Client: The target is a carboxypeptidase regulatory-like domain-containing protein from Planctomycetaceae.

Target sequence: MKLPHCFSTSILAGCLLLLSGCGGVSDAPTLVVVKGKVTLDGQPLETGNVLFVPIDGKGRADAGPVVKGEYELKCTAGEKRVEITSQVEADKPAADGLPDYKSRIPAKYNRATTLTATVKSSAENTIDFAVTSK

Starting nanobody: EVQLVESGGGLVQTGGSLRLSCTASGSIGGFYYAGWYRQVPGTQYELVAGIYSDGVTRYEDSVKGRFTISRDNAKNTLYLQMNSLKPEDTGMYYCAGVNIRTFLLSWGQGTQVTVSS

A model of the two together, with the target as the first chain:
């Protein structure tokens, strides 16, 4: 039976012993930075979201905002399905105050995406996406 | 910001049912995408089910027909109905969602589901 890593004080003491016990293996995933550009119909996507989901469904999903055509996120290495979204607030439907949102990007780039990315663990990851409104 | 709080976990016998809830707090109005993940300690997270803002759902193959994801947008609450539970469904269940306004991804702290044989 493996103990939870809740014995953190002992681990800290090991690190304090000048790295003599610094051989411990962390269960936390190693995250790498992914950056890139996103265009919609050839123009920088002003606002949106990029979501990276492991293709095999094993592991965490990670996301980052798109701001003025650029995005940055941290994620684990591996093969990812990529979903790109951009929601804009629709005209208000009712006086009850809840906003409505419309997607600017078709489902073929998000929930029905065929976009993929390979995230490398030991290199810079610059991955661009070009999507269309139709 | 947005905090996600899961509830509804517990101990149940094989063949039993549980309903998990995930409530968003804070000033948000909803999710573009929200889903449930699970993890057995020492393993990677596994996507269980997801739901998009337009109601389209996705399920991991091993839970199709047994689990149902749903949401109540007015309450910012996500549900997972789990029927016909099996010991292999045991794990910590996490809610995660991409906020429709901010595009930020949020994770809950998890709720334990244990299925005894």
């Amino acid at each position: 039976m493996k103990l939870p890593h809740c014995f953190s004080t002992s681990i800290l003491a090991g690190c304090l012993l000048l790295l003599s016990g610094c051989g411990g293996v962390s269960d936390a995933p190693t995250l790498v930075v992914v950056k890139g550009k996103v265009t919609l119909d050839g123009q920088p996507l002003e606002t949106g979201n990029v979501l990276f989901v492991p293709i095999d469904g094993k592991g965490r999903a990670d996301a980052g905002p798109v701001v003025k055509g650029e995005y940055e996120l941290k994620c684990t290495a591996g093969e990812k399905r990529v979903e790109i979204t951009s929601q804009v607030e629709a005209d208000k439907p009712a006086a009850d105050g809840l906003p409505d949102y419309k997607s600017r990007i078709p489902a073929k780039y998000n929930r029905a995406t065929t976009l993929t990315a390979t995230v490398k663990s030991s290199a810079e990851n610059t991955i661009d996406f070009a999507v269309t409104s139709k | 910001e947005v905090q996600l709080v899961e509830s509804g976990g517990g101990l149940v016998q094989t063949g039993g049912s549980l309903r998990l809830s995930c409530t968003a707090s804070g000033s948000i109005g909803g999710f573009y995408y929200a889903g449930w993940y699970r993890q057995v300690p020492g393993t990677q997270y596994e996507l269980v089910a997801g739901i998009y803002s337009d109601g389209v759902t996705r399920y991991e193959d091993s839970v199709k027909g047994r689990f149902t994801i749903s949401r109540d947008n007015a309450k910012n609450t996500l549900y997972l109905q789990m029927n016909s539970l099996k010991p292999e469904d045991t794990g910590m269940y996490y809610c995660a969602g991409v906020n429709i306004r901010t595009f930020l991804l949020s994770w809950g702290q998890g709720t334990q589901v244990t299925v005894s044989s």

Consultant: All structures and binding outcomes here are predictions from computer-modelled interfaces, not measurements.

Client: Numbering each chain sequentially, the first swap is V56I in CDR2, where Val56 rests against the target's Arg111. Does it sacrifice binding strength?

Consultant: No, predicted strength is preserved. Ile56 meets the same arginine, so its extra carbon seems to add little. The starting design remains the parent, the design on which the next mutant is built.

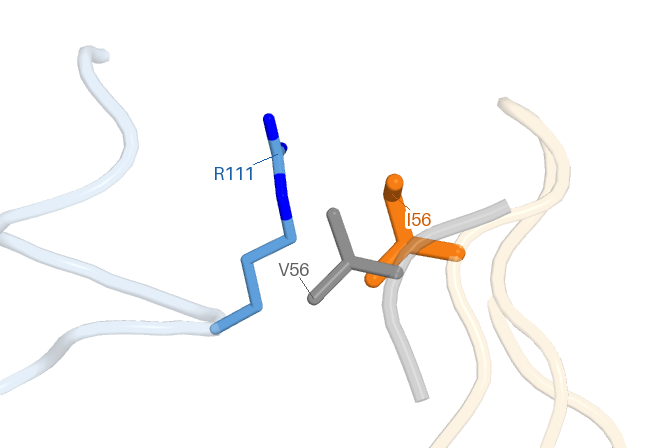
V56I beside target Arg111, with the old side chain gray, the new one orange and target residues blue. These views use one predicted model apiece and draw its polar contacts as dashes; some don't hold up in repeat predictions, and the text doesn't count them.

Client: In CDR2, Tyr52 hydrogen-bonds to the target's Glu83 and lies against both it and Arg111. Predict the outcome of Y52N on complex formation.

Consultant: Complex formation is predicted to be strongly disfavoured. The mutant cannot be placed reliably on the target, so its contacts are unknown. Asparagine is probably too short to replace the ring and its hydroxyl.

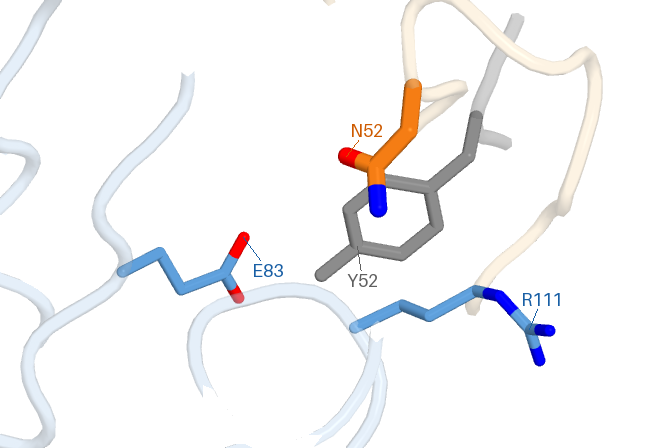
Y52N with target Glu83 and Arg111.

Client: Gly30 in CDR1 makes no consistent contact with the target. Would the G30Y mutant be preferred over the parent?

Consultant: Yes, it is predicted to bind better and becomes the parent. Tyr30 lies against the target's Pro99 and Tyr101, and the backbone of binder Phe103 gains a hydrogen bond to target Asn49. Proline and tyrosine both offer good surfaces for an aromatic ring, which likely explains the gain.

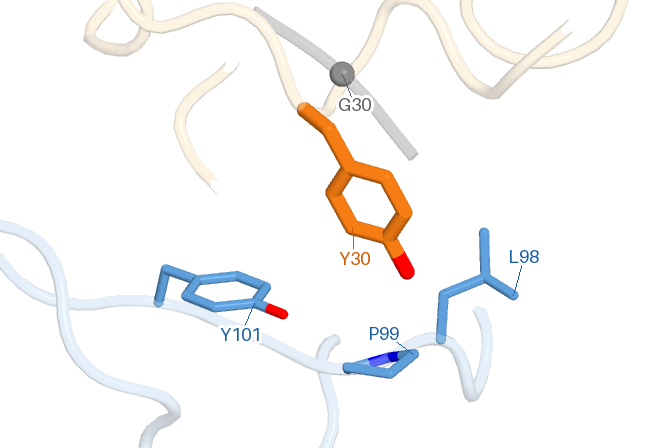
G30Y with target Leu98, Pro99 and Tyr101.

Client: Y30N replaces that ring on target Pro99 and Tyr101 with a small amide. Is binding preserved, improved or reduced?

Consultant: Reduced, in the prediction. Asn30 hydrogen-bonds to target Tyr101, but the ring's packing is gone. Binder Asn73 picks up target Leu98, while binder Tyr32 and Gly42 lose hydrogen bonds to target Arg111 and Asp27 respectively, and binder Val98 leaves target Asn49. A polar link seems a poor substitute for covering this patch.

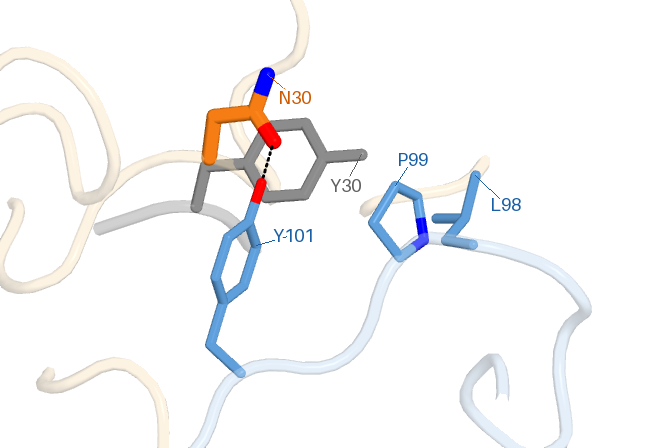
Y30N with target Leu98, Pro99 and Tyr101.

Client: Y30R instead puts a positive charge where Tyr30 meets target Pro99 and Tyr101. What is the net effect on binding?

Consultant: A predicted net loss. Arg30 forms a salt bridge with target Asp100, and binder Phe103 reaches target Gln87. However, binder Arg101 leaves target Tyr101, and the hydrogen bonds from binder Tyr32 to target Arg111 and binder Phe103 to target Asn49 disappear. The charge pair apparently cannot repay these losses and the missing ring.

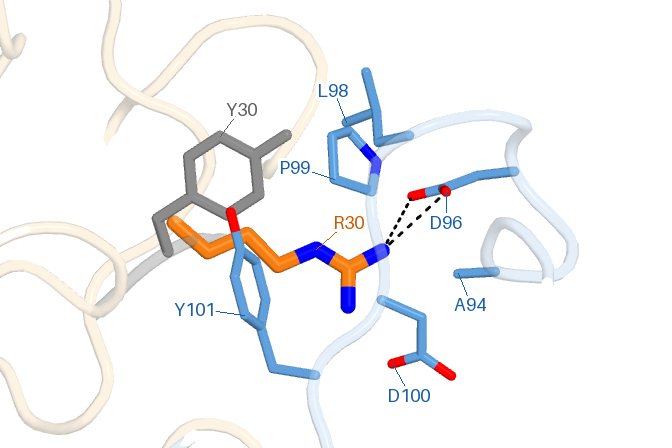
Y30R with target Asp96, Leu98, Pro99, Asp100 and Tyr101.

Client: Asp54 in CDR2 sits against the target's Arg111 and forms a salt bridge with it. Is the binder improved by D54W?

Consultant: It appears not; predicted binding worsens greatly. No dependable bound arrangement emerges. Tryptophan removes the complementary charge, and its bulk may also be hard to accommodate.

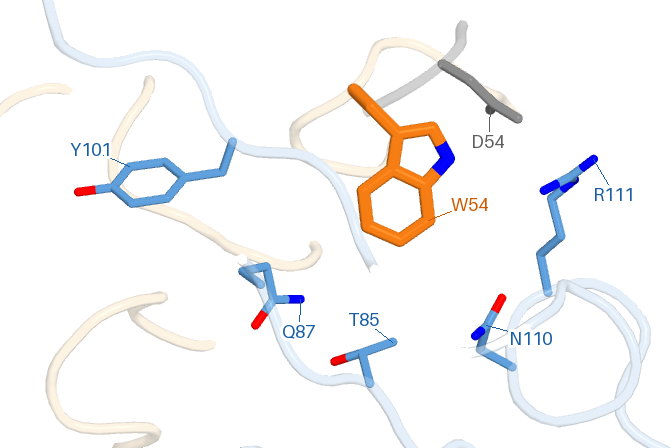
D54W with target Thr85, Gln87, Tyr101, Asn110 and Arg111.

Client: The next mutant combines Y32H and R101G. Tyr32 in CDR1 touches target Thr85 and Asn110 and hydrogen-bonds to Glu83 and the Arg111 backbone. Arg101 in CDR3 leans on target Tyr101. Does the pair sacrifice binding strength?

Consultant: Yes, a great deal of predicted strength is sacrificed. His32 touches target Thr85 and Gln87 without the tyrosine's hydrogen bonds, and Gly101 makes no lasting contact. Binder Gly42 and Ile100 also lose target Asp27 and Gln87 respectively. The missing hydrogen bonds are a plausible cause, but either swap could be responsible.

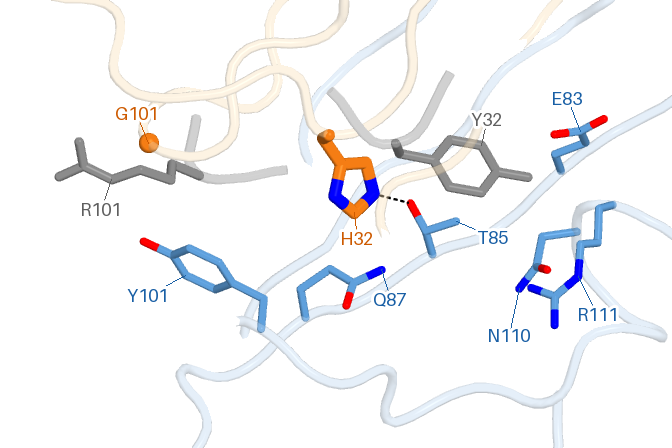
Y32H and R101G with target Glu83, Thr85, Gln87, Tyr101, Asn110 and Arg111.

Client: Binder Tyr52 engages target Glu83 and Arg111, while binder Asp54 pairs with that arginine's charge. Predict the outcome of Y52W plus D54N on complex formation.

Consultant: It is predicted to be disfavoured. Trp52 still hydrogen-bonds to Glu83 but leaves Arg111, which Asn54 touches without a salt bridge. Binder Tyr32 loses its bond to Arg111 too. Binder Phe103 gains target Gln87 but loses its bond to target Asn49, which binder Val98 also leaves. A looser hold on Arg111 may be the cause, though the swaps cannot be judged separately.

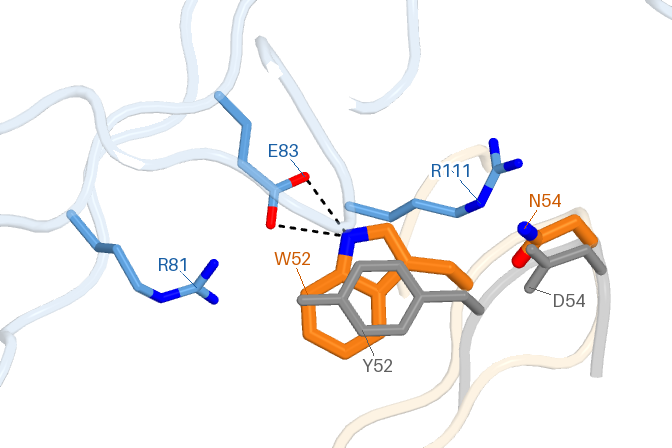
Y52W and D54N with target Arg81, Glu83 and Arg111.

Client: D54F alone exchanges the aspartate bridging to target Arg111 for a phenyl ring. Would this mutant be preferred?

Consultant: No, the parent is predicted to bind better. Phe54 still lies against Arg111, but the salt bridge goes, as does binder Tyr32's bond to that arginine's backbone. Every mutant lacking Asp54 fares worse, suggesting that the charge matters beyond simple contact.

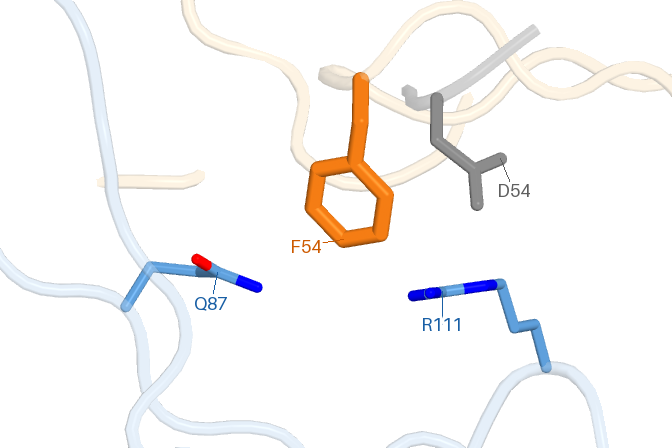
D54F with target Gln87 and Arg111.

Client: In CDR3, Ile100 contacts target Gln87 and Tyr101. Binder Phe103 covers target Thr47, Gly48, Asn49 and Pro65, its backbone hydrogen-bonded to Asn49. Is binding preserved, improved or reduced following I100F with F103L?

Consultant: Improved, by prediction, and both swaps enter the parent. Phe100 keeps the isoleucine's partners, while Leu103 retains Gly48, Pro65 and the backbone bond. The ring may fill the space beside target Tyr101 better, or leucine may fit its site more easily, but neither swap can be credited alone.

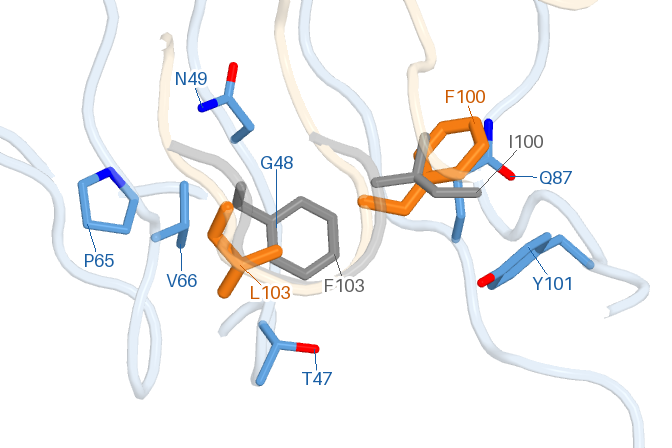
I100F and F103L with target Gly48, Asn49, Pro65, Gln87 and Tyr101.

Client: Binder Leu103 now sits on target Gly48 and Pro65 and bonds to Asn49. What is the net effect of L103Y?

Consultant: A net loss in modelled binding. Tyr103 keeps those contacts, adds packing against target Thr47 and Asn49, and hydrogen-bonds to the target's Gln87 backbone. Binder Leu47 gains a backbone bond to target Gly57, while binder Val98 leaves Asn49. The contacts do not explain the loss, since touching more of the target brings no benefit here.

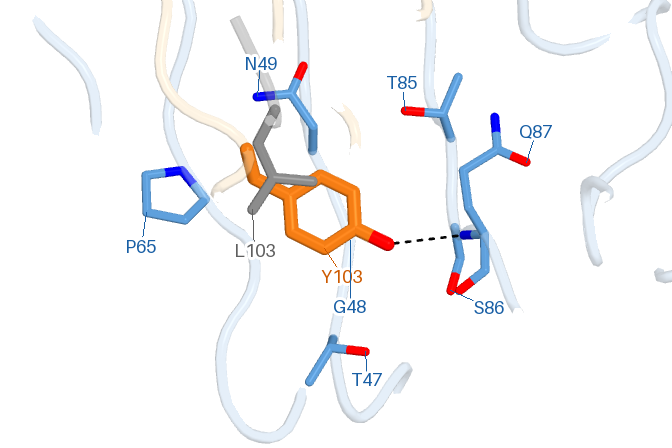
L103Y with target Thr47, Gly48, Asn49, Pro65 and Gln87.

Client: Leu105 in CDR3 lies on the target strand at Asp62 and Ala63. Is the binder improved by L105M?

Consultant: It appears so; predicted binding improves, and this mutant becomes the parent. Met105 keeps both partners and extends to target Ala61. Its flexible, unbranched chain probably follows the strand more closely.

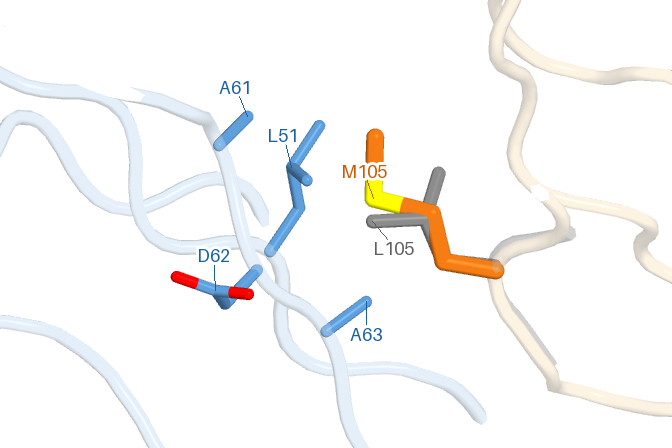
L105M with target Leu51, Ala61, Asp62 and Ala63.

Client: L103G removes the binder side chain resting on target Gly48 and Pro65. Does it sacrifice binding strength?

Consultant: Yes, predicted strength is sacrificed. Gly103 keeps only the backbone bond to target Asn49. Binder Tyr32 loses target Asn110 and Arg111, and binder Val98 trades target Leu51 for Ala63. Glycine likely leaves the patch uncovered and may loosen the loop.

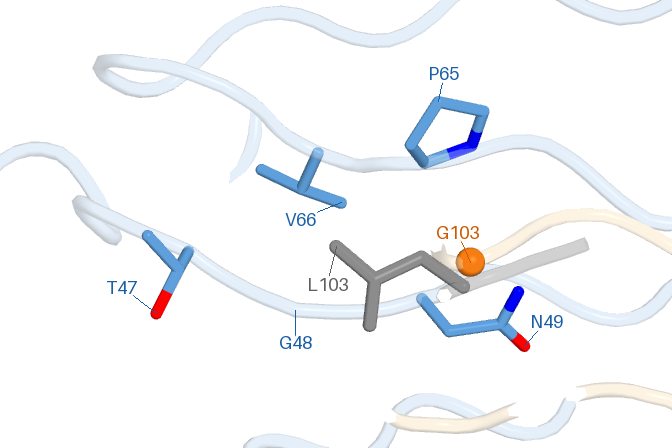
L103G with target Thr47, Gly48, Asn49, Pro65 and Val66.

Client: Binder Val56 still touches target Arg111. Predict the outcome of V56I on complex formation in the present parent.

Consultant: It is predicted to leave complex formation essentially unaffected, so valine stays. Ile56 again finds only Arg111, and either side chain seems adequate.

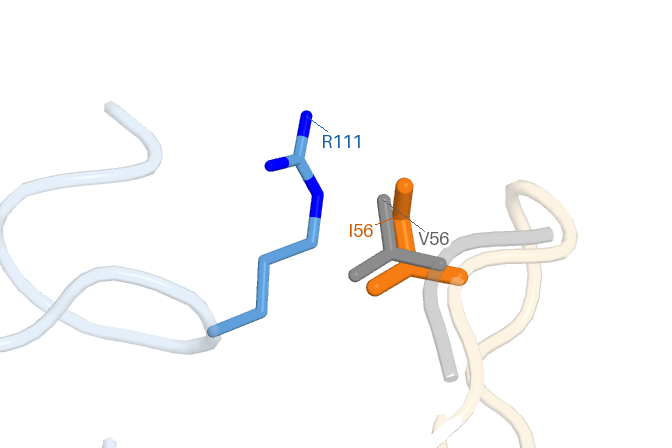
V56I with target Arg111.

Client: Y30G with M105L restores the starting residues where binder Tyr30 meets target Pro99 and Tyr101, and binder Met105 spans target Ala61 to Ala63. Would this mutant be preferred?

Consultant: No, the parent is expected to bind better. Gly30 only grazes target Tyr101, and Leu105 touches Ala61 and Asp62 but misses Ala63. Reduced packing at both sites would fit the earlier single swaps, although each one's share is unknown.

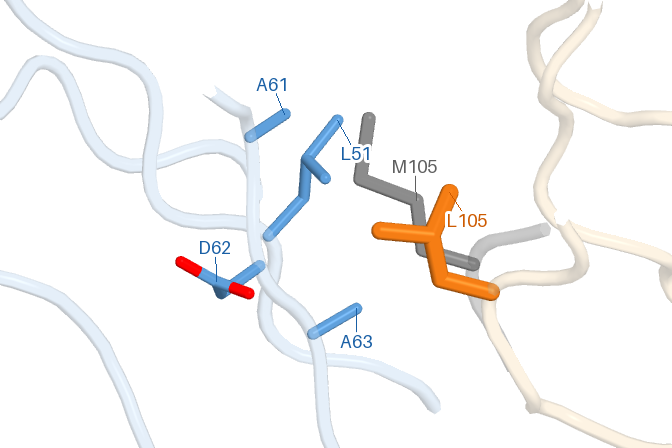
M105L with target Leu51, Ala61, Asp62 and Ala63.

Client: Which design is best overall?

Consultant: The one carrying G30Y, I100F, F103L and L105M. It is predicted to bind far better than the starting nanobody, and its interface is modelled with confidence.

Final sequence: EVQLVESGGGLVQTGGSLRLSCTASGSIGYFYYAGWYRQVPGTQYELVAGIYSDGVTRYEDSVKGRFTISRDNAKNTLYLQMNSLKPEDTGMYYCAGVNFRTLLMSWGQGTQVTVSS

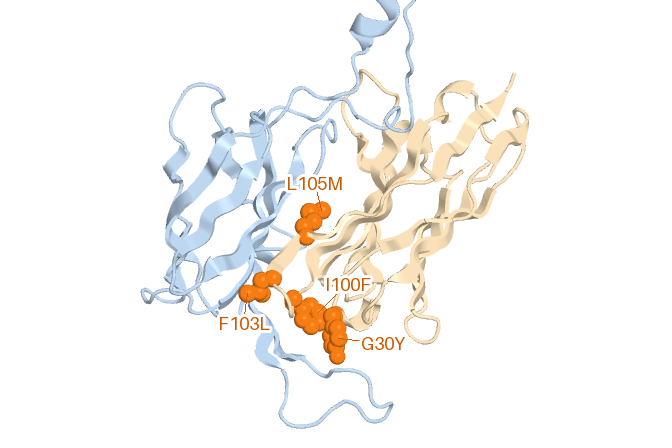
The whole final complex, with the target pale blue, the binder pale orange and side chains that differ from the start as orange spheres.

Client: What does this target want from a binder?

Consultant: The predictions favour a polar network around target Glu83 and Arg111, with hydrogen-bonding tyrosines at binder positions 32 and 52 and a negatively charged aspartate at 54. Valine or isoleucine serves at 56.

Elsewhere they favour well-fitted packing: tyrosine at binder position 30 against target Pro99 and Tyr101, and methionine at 105 along target Ala61 to Ala63. Binder Phe100 and Leu103 are favoured as a pair, the former by target Gln87 and Tyr101, the latter by Gly48 and Pro65. The framework also contacts the target loop from Gly57 to Arg60, though no swap tests it.

They argue against shortening binder Tyr52, removing Asp54's charge, or combining Y32H with R101G. They also disfavour glycine or tyrosine at 103, and trading the ring at 30 for asparagine or arginine, even when a new hydrogen bond or salt bridge results.